An aspartate in a loop of a bacterial aminomethyltransferase, flanked by a histidine and a glycine, marks the site considered here. The binder is an antibody Fv. Its structures and binding effects are computed rather than measured, and may be mistaken.

Target sequence: MELTRVRVPAGQGRAVRVAAGQFVQVSTPKGAQVGDLFAFSADEYLSAAHTRGHTSRLFPALGESFVTDRRRPILTLTDDTSPGCHDMLIPACDPARYRLLGHDGWHASCAENLTTALREHGVDKAGVDRHGIPQPVNLFMDIPVTADGVIEWRSSPAAPGAAVTLRAELDCLVVLSACPQDLVDINGMRPGPLDIEVLETA

Starting antibody: VH: EVQLQQSGAELVRPGASVKLSCTTSGFLHKYFQIHWVKQRPEQGLEWIGRLLTKYNTAKYDPKFQGKATITVDTSSNTAYLHLSSLTSEDTAVYYCDGKISGEPMDYWGPGTSVTVSS VL: DIVMTQSPSSLTVTTGEKVTMTCKSSQSLSDSDSGKNYLTWYQQKPGQSPKLLIYWASTLASGVPDRFTGSGSGTDFTLSISGVQAEDLAVYYCQNYYGYRRTFGAGTKLELK

The predicted pose of the binder on its target:
Amino acid sequence: MELTRVRVPAGQGRAVRVAAGQFVQVSTPKGAQVGDLFAFSADEYLSAAHTRGHTSRLFPALGESFVTDRRRPILTLTDDTSPGCHDMLIPACDPARYRLLGHDGWHASCAENLTTALREHGVDKAGVDRHGIPQPVNLFMDIPVTADGVIEWRSSPAAPGAAVTLRAELDCLVVLSACPQDLVDINGMRPGPLDIEVLETA
Amino acid sequence: EVQLQQSGAELVRPGASVKLSCTTSGFLHKYFQIHWVKQRPEQGLEWIGRLLTKYNTAKYDPKFQGKATITVDTSSNTAYLHLSSLTSEDTAVYYCDGKISGEPMDYWGPGTSVTVSS
Amino acid sequence: DIVMTQSPSSLTVTTGEKVTMTCKSSQSLSDSDSGKNYLTWYQQKPGQSPKLLIYWASTLASGVPDRFTGSGSGTDFTLSISGVQAEDLAVYYCQNYYGYRRTFGAGTKLELK
């Protein structure tokens, strides 16, 4: 099996198919780029809410698994060369978000990037239509929560070339959106690309 | 119903900096924006930039990058325009223009005259 | 960057006449999803701040007399005043507001004889 490598252009989304036991490596080649991570196996999807219940953590942790909406492990965070800031509290951005941020007219969004990638891979989107856009795992996103429950919006701390490695626990379609946010400073001044690699071994 | 008050006229020397203020009449909406607009004598309107007050983030026209800085003090409902390295080209009236994201109506301040003279 | 071009630069008319001025953008201001055109007209009377007249190219702002009419779509826009009055002495600016950046036309000065 040859190495699969896909560039996710700034503000766009891409998908890769991953077999159980393979690894997905997601990197930020220019640094500081938030990536909205989604995963689908049959009619199940990676659920941030079910994952938080499964791990008893607000945020992703090294060595722990993300679970589907049926509580089955789908991806495990096995390695992380970033500072370790990732989120699973913030929903995918969408057109309404950008209008509230003062952008009139069209703006790219992670919600649209997901639906485009699913259509391009022929995945039945009936679940997305019925359940809405799943809450992503936001790789490289630094949004700490204070003791009073306030969200702080910080720029991503990931250095150029920082990466996470995820082991697939199920055959799945992994979708990654290079978050197009340029109105709140979470992407280190301006949006950039991400890279996805599918590996046979860690 | 929203009223904006602006600071008084400024007479400054070339090379100096100036800080102009714009105070709202009693609230900052969660998605309130403050825009700044320059108008040179007998000339048209130029957009400088805007601040989204909730996130304290500003976006600028490229012509004003490095010249202008927009900030806000939410405790006093006051936005500021800082202009640096003043030249005769900066002699103008500076307006603040407030609006809520997604709403069509906006509210203009009365303008602040800045005169740069040697 | 979106360039806004207004024409003419000035008009001299008598009260009661109809005036028409144009505004052209270097790229479309239309949102295909909503059908809205992100174009605003402002009136600036001598010594005053600009006042919103029309938004979304054709919708009158609250309190604006119905003698003002905005029309057009995409890249070509028109402001008309039917039966010009003395209080309409002003410079009229169009403004692009597609996205977060704003650009103004150079203005059309309306003068009364």
């Amino acid at each position: 099996m040859e190495l699969t490598r896909v560039r996710v252009p700034a503000g766009q989304g891409r998908a890769v198919r991953v077999a159980a036991g393979q690894f997905v490596q997601v990197s930020t080649p220019k640094g500081a780029q938030v990536g909205d991570l989604f995963a689908f196996s049959a009619d199940e999807y990676l659920s941030a809410a079910h994952t938080r219940g499964h791990t008893s953590r607000l945020f992703p942790a090294l060595g722990e698994s993300f679970v589907t909406d049926r509580r089955r492990p789908i991806l495990t965070l096995t390695d992380d060369t970033s500072p370790g800031c990732h989120d699973m509290l913030i929903p995918a951005c969408d057109p309404a978000r950008y209008r509230l941020l003062g952008h009139d007219g069209w703006h790219a969004s992670c919600a649209e990037n997901l639906t485009t990638a699913l259509r391009e891979h022929g995945v039945d989107k009936a679940g997305v239509d019925r359940h809405g856009i799943p809450q992503p795992v936001n790789l490289f996103m630094d949004i700490p929560v204070t003791a009073d429950g306030v969200i702080e919006w910080r720029s991503s701390p990931a250095a150029p070339g920082a990466a996470v490695t995820l082991r697939a626990e199920l055959d799945c379609l992994v979708v990654l959106s290079a978050c197009p946010q340029d109105l709140v400073d979470i992407n280190g001044m301006r949006p950039g690309p991400l890279d996805i690699e599918v590996l046979e071994t860690a | 119903e929203v009223q904006l008050q602006q600071s008084g006229a400024e007479l400054v020397r070339p090379g100096a900096s100036v800080k102009l203020s714009c105070t709202t009449s009693g609230f900052l909406h969660k998605y309130f924006q403050i825009h700044w607009v320059k108008q040179r004598p007998e000339q048209g309107l130029e957009w400088i930039g805007r601040l989204l007050t909730k996130y304290n983030t500003a976006k600028y026209d490229p012509k004003f990058q490095g010249k202008a800085t927009i900030t806000v003090d939410t405790s006093s409902n006051t936005a500021y325009l800082h202009l640096s390295s003043l030249t005769s080209e900066d002699t103008a009236v500076y307006y603040c223009d407030g609006k809520i994201s997604g709403e069509p109506m906006d509210y203009w301040g009365p303008g602040t005259s800045v005169t740069v003279s040697s | 960057d979106i360039v806004m071009t207004q024409s003419p630069s000035s008009l001299t008319v008598t009260t009661g006449e109809k005036v028409t001025m144009t505004c052209k953008s270097s790229q479309s201001l239309s949102d295909s999803d909503s059908g809205k055109n992100y174009l605003t007209w402002y009136q600036q009377k001598p010594g005053q701040s600009p006042k919103l007249l029309i938004y979304w190219a054709s919708t009158l702002a609250s309190g604006v007399p119905d003698r003002f009419t905005g029309s057009g779509s995409g890249t070509d826009f028109t402001l008309s005043i039917s039966g010009v009055q003395a209080e309409d002495l002003a410079v009229y600016y169009c403004q692009n507001y597609y996205g977060y950046r704003r650009t103004f036309g150079a203005g059309t000065k309306l003068e009364l004889k």

Numbering runs sequentially along each chain. Antibody residues are labelled heavy or light; all others belong to the target. The light chain meets the loop around Asp104, where light Arg102 forms a salt bridge. The heavy chain covers the helix bearing Arg97, Leu100 and Leu101, and both chains reach the loop from Asp182 to Val184. Each design is compared with the parent, the highest-ranking sequence up to that point.

The first design is heavy T53V + S101A. Heavy Thr53 has no persistent target contact, while heavy Ser101 hydrogen-bonds to the backbone of Leu100 and Gly102. The design ranks far lower, and no reliable binding geometry emerges. Both substitutions remove a hydroxyl, but their effects cannot be separated here.

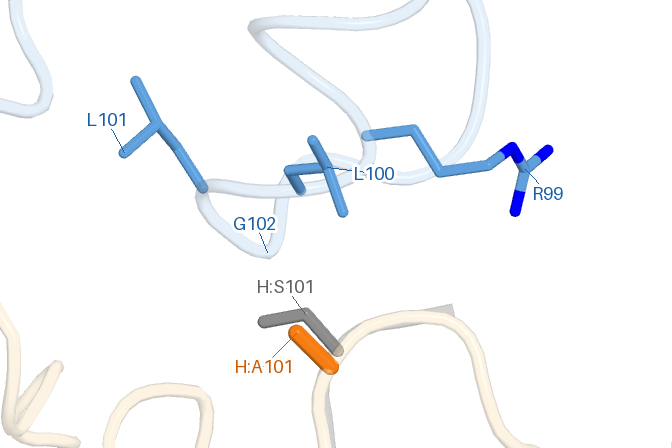
Heavy S101A, overlaid on the parent's pose near Arg99 to Gly102, with the old side chain gray, the new one orange and target residues blue. Each close-up shows one of several predicted models, with close polar atoms joined by dashes; the text follows the consensus of the predictions, so the two can differ.

Light Y98R + G99Y alters CDR-L3, where light Tyr98 lies against Gly105 and hydrogen-bonds to the Trp106 backbone, and light Gly99 bonds backbone to backbone with Asp104. The pair is predicted to be strongly deleterious. The antibody cannot be placed with confidence, perhaps because this closely fitted loop is disrupted.

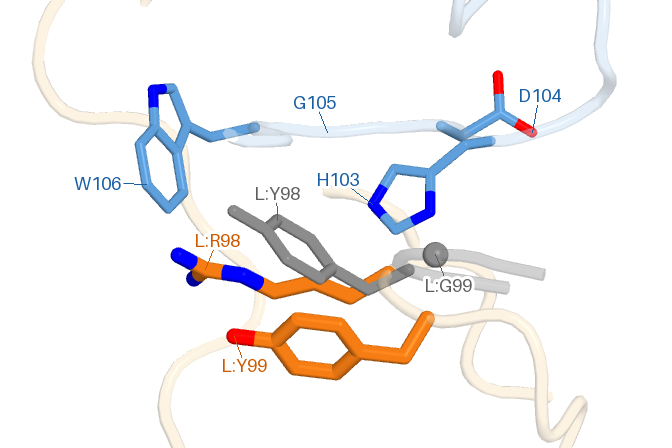
Light Y98R + G99Y, overlaid on the parent's pose beside His103 to Trp106.

In heavy Q33L + light Y97T, the outgoing glutamine grazes Gly102 and the tyrosine rests against Asp104. This design is predicted to strengthen binding and becomes the parent. Heavy Leu33 settles against Gly102, light Thr97 only brushes Asp104, and heavy Ser101 gains a bond to the Arg99 backbone. Leucine may suit the flat surface a glycine exposes, though either substitution could be responsible.

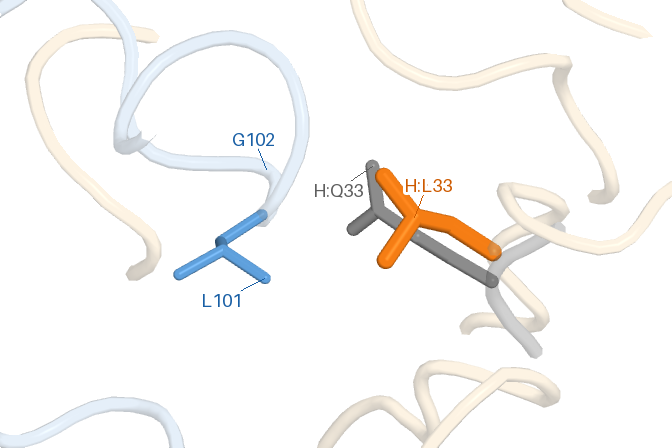
Heavy Q33L beside Leu101 and Gly102.

Heavy S101A + light Y38F removes the serine's backbone bonds and the hydroxyl of a tyrosine covering Asp104 and Gly105. The predicted effect is neutral, so the parent stays. Alanine still touches Leu100, and phenylalanine covers the same loop residues. Both hydroxyls seem dispensable here, which casts suspicion on heavy T53V in the first design.

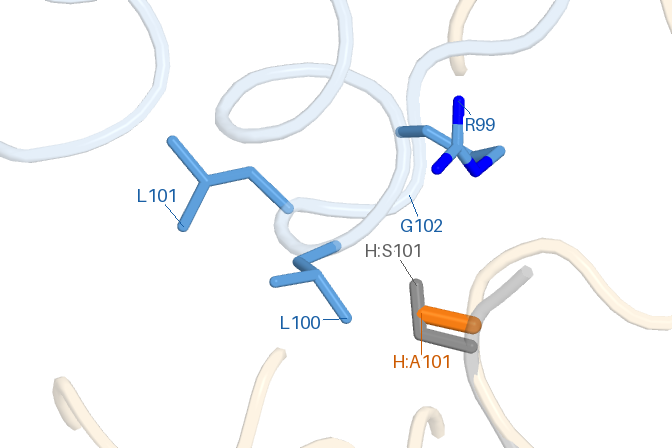
Heavy S101A beside Arg99 to Gly102.

Next comes heavy Y55W + K59Y. Heavy Tyr55 hydrogen-bonds to Arg97 and nestles among Leu101, Trp153 and Val184; heavy Lys59 bonds to the Asp182 backbone. The substitutions are expected to hurt. Tryptophan keeps the same neighbours but loses the Arg97 bond, a loss that may outweigh the contacts heavy Tyr59 adds with Leu183 and Met189.

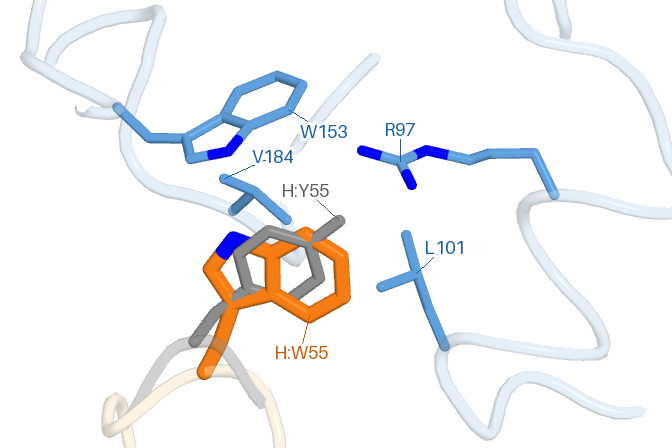
Heavy Y55W among Arg97, Leu101, Trp153 and Val184.

Heavy Y55G + light G99K replaces that same tyrosine, along with the glycine bonded to Asp104. A large destabilization of the complex is predicted. Heavy Gly55 loses touch with the target, and light Lys99 leans on His103 without the Asp104 bond. New hydrogen bonds elsewhere in the light chain apparently cannot make up for these losses.

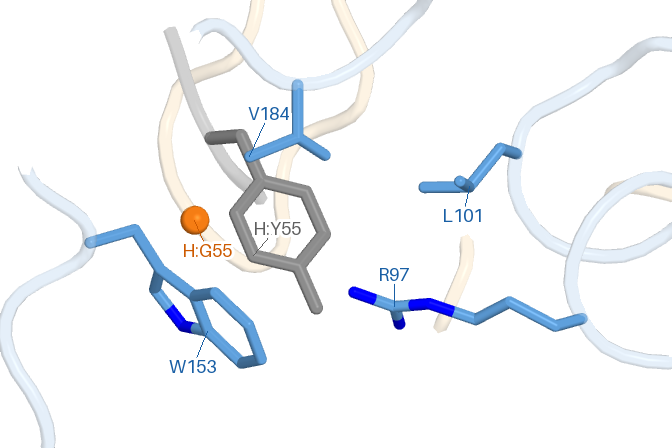
Heavy Y55G with Arg97, Leu101, Trp153 and Val184.

Heavy Y31Q + light G99P exchanges a ring lying against Leu100 and, again, the glycine at Asp104. The result ranks much lower. Glutamine scarcely reaches Leu100, and proline, which has no amide hydrogen, makes no backbone bond to Asp104. Tyrosine, lysine and proline have all fared poorly at light 99, suggesting a need for glycine's small size or flexibility, although none is tested alone.

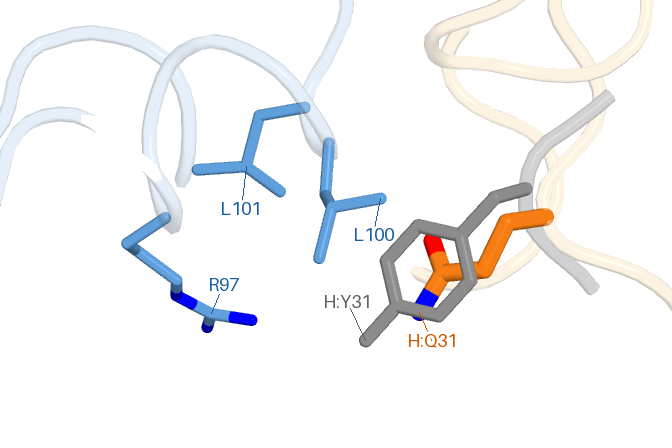
Heavy Y31Q near Arg97, Leu100 and Leu101.

Heavy L33V + light D31S shortens two side chains that touch Gly102 and Gly105, respectively. Binding is predicted to weaken. Neither replacement holds its contact, and heavy Arg50 loses its bond to the Leu101 backbone. Since glycine offers no side chain, the antibody probably has to supply the reach.

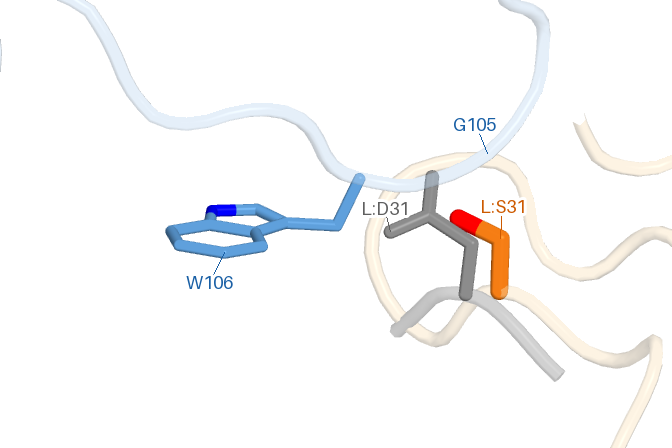
Light D31S near Gly105 and Trp106.

In heavy G102E + light Y38F, the glycine being replaced lies just within reach of Arg99, and the tyrosine covers Asp104 and Gly105. The combination is predicted to be beneficial and is carried forward as the parent. Heavy Glu102 forms a salt bridge with Arg99 and lies along Leu100, while light Phe38 keeps the tyrosine's contacts. Since light Y38F appeared earlier in a neutral pair, the new charge pairing is the likelier cause.

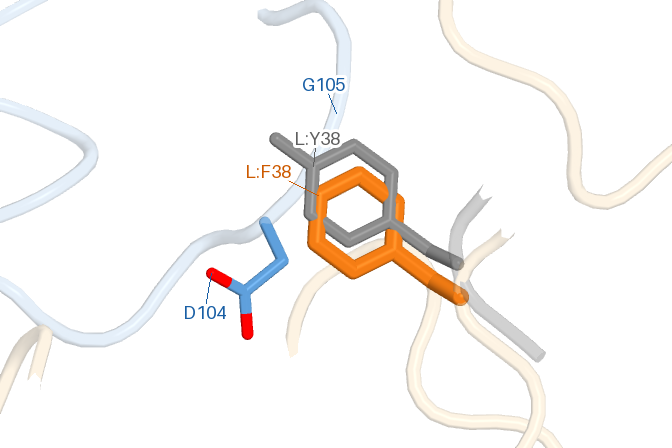
Light Y38F against Asp104 and Gly105.

Light F38Y + Y98F restores a hydroxyl to the ring over Asp104 and Gly105 and removes one from the tyrosine bonded to Trp106. This is expected to hurt considerably. Both rings stay against the loop, but the Trp106 bond disappears, as do several heavy-chain hydrogen bonds. Earlier parents tolerated light Tyr38, so the missing hydroxyl at light 98 is the stronger suspect.

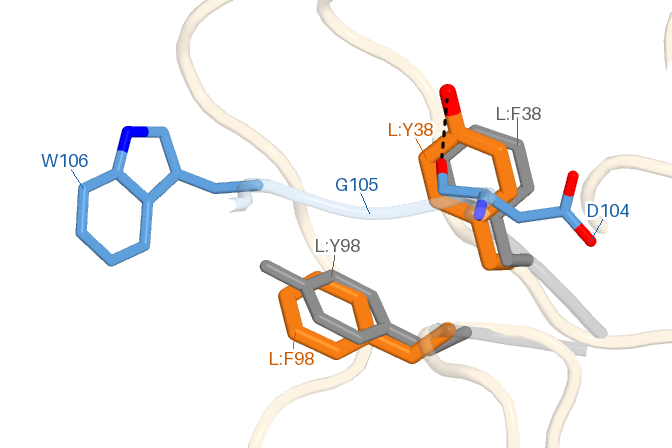
Light F38Y + Y98F beside Asp104, Gly105 and Trp106.

Heavy R50L + T57M replaces residues that, in this parent, hydrogen-bond to the backbone of Leu101 and Leu183, respectively. The design ranks lower. Leucine makes no lasting target contact, and methionine lies against Val184 and Asp185 with no hydrogen bond. Exposed backbone probably needs polar partners here, and a new salt bridge from heavy Lys59 to Asp185 does not appear to compensate.

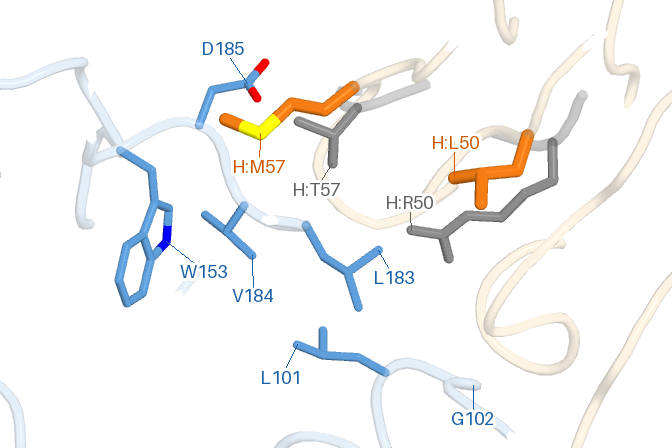
Heavy R50L + T57M near Leu101, Gly102, Trp153 and Leu183 to Asp185.

Light D31L + Y100R changes the aspartate touching Gly105 and the tyrosine resting on Leu183. The pair is predicted to destabilize the complex severely, and its geometry is too uncertain to assign contacts. Arginine may be a poor partner for leucine, but the cause remains unresolved.

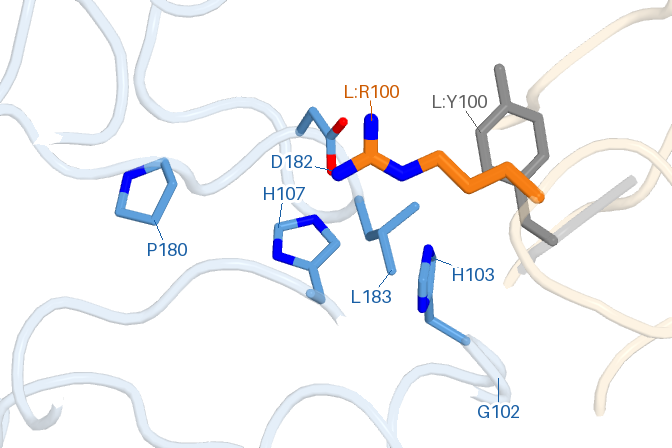
Light Y100R, overlaid on the parent's pose near His103, His107, Asp182 and Leu183.

Light Y98F + Y100F takes the hydroxyls from the tyrosines at Trp106 and Leu183. The predicted effect is strongly deleterious. Light Phe98 again touches Gly105 without bonding to Trp106, while light Phe100 leaves Leu183 and only skims His103. This adds to the case for the light Tyr98 hydroxyl, though both substitutions may contribute.

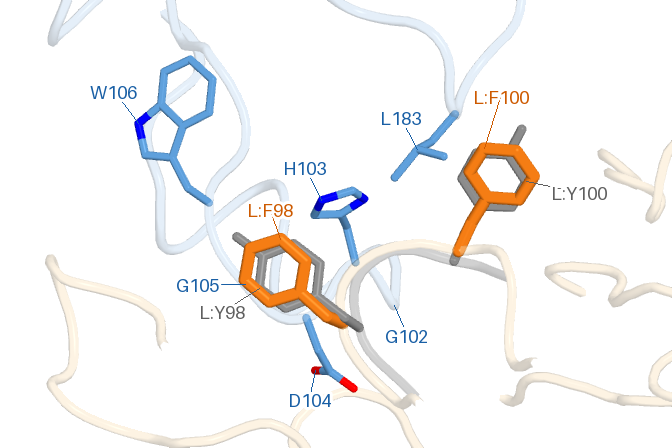
Light Y98F + Y100F with Gly102 to Trp106 and Leu183.

Heavy E102G + light T97N replaces the glutamate paired with Arg99 and a threonine at the fringe of Asp104. Weaker binding is predicted. The salt bridge vanishes, whereas asparagine touches Asp104 as lightly as threonine did. The result supports the inference that the glutamate helps.

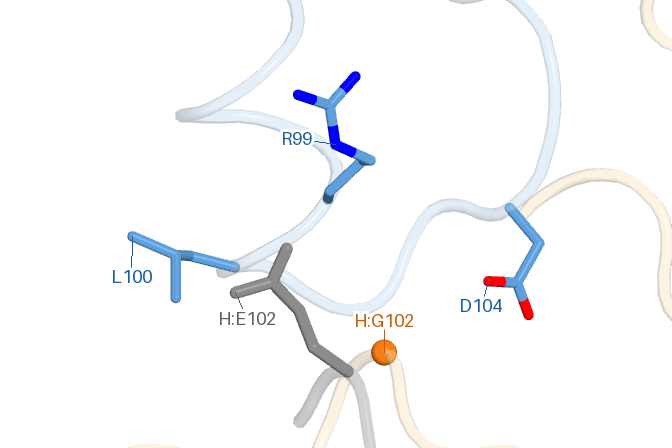
Heavy E102G near Arg99, Leu100 and Asp104.

Light F38N + Y98V exchanges both rings that lie over Gly105 for smaller side chains. The design ranks far below the parent. Both replacements retain only glancing contact with the loop, and the Trp106 bond is gone. Broad aromatic faces probably cover this stretch better than short side chains can.

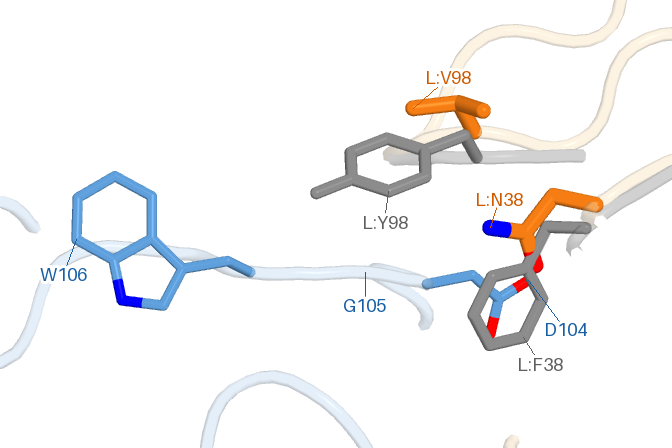
Light F38N + Y98V beside Asp104, Gly105 and Trp106.

Heavy S101L + light Y98W enlarges the serine bonded to the Arg99 and Leu100 backbone and the tyrosine bonded to Trp106. The pair is expected to hurt badly. Leucine touches Leu100 and tryptophan touches Gly105 and Trp106, but neither preserves those hydrogen bonds. Since alanine was tolerated at heavy 101, any cost there probably comes from bulk; at light 98, a larger ring seems no replacement for the hydroxyl.

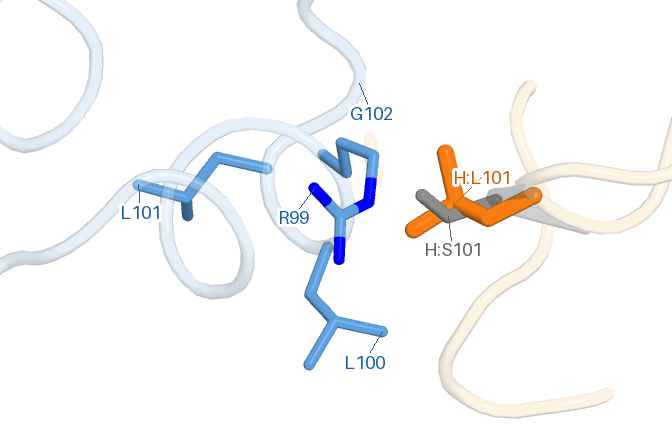
Heavy S101L beside Arg99 to Gly102.

The best design overall carries heavy Q33L + G102E and light Y38F + Y97T. It ranks far higher than the starting antibody, and its interface is predicted with confidence.

Its sequence is: VH: EVQLQQSGAELVRPGASVKLSCTTSGFLHKYFLIHWVKQRPEQGLEWIGRLLTKYNTAKYDPKFQGKATITVDTSSNTAYLHLSSLTSEDTAVYYCDGKISEEPMDYWGPGTSVTVSS VL: DIVMTQSPSSLTVTTGEKVTMTCKSSQSLSDSDSGKNFLTWYQQKPGQSPKLLIYWASTLASGVPDRFTGSGSGTDFTLSISGVQAEDLAVYYCQNTYGYRRTFGAGTKLELK

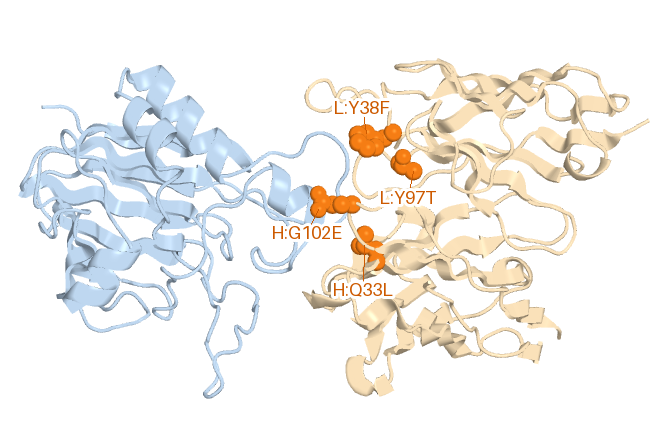
The final complex, with the target pale blue, the antibody pale orange and side chains that differ from the start shown as orange spheres.

For this target, the predictions favor a close fit to the Asp104 loop: tyrosine at light 98 to bond with the Trp106 backbone, glycine at light 99, an aromatic ring at light 38, and aspartate at light 31. Light Arg102 pairs with Asp104 in both the starting and final designs, though it is never varied. Along the helix, they favor glutamate at heavy 102 opposite Arg99, leucine at heavy 33 against Gly102, a small residue at heavy 101, and tyrosines at heavy 31 and 55 that combine nonpolar contact with hydrogen bonds to Arg97. Heavy Arg50, Thr57 and Lys59 supply polar partners for the target's backbone, and light Tyr100 covers Leu183.

The substitutions to avoid are those that shorten side chains facing the target's glycines, add a side chain at light 99, or trade backbone hydrogen bonds for nonpolar bulk. Because every design changes a pair of residues, these preferences remain inferences, best supported where several designs agree, as at light 98 and 99.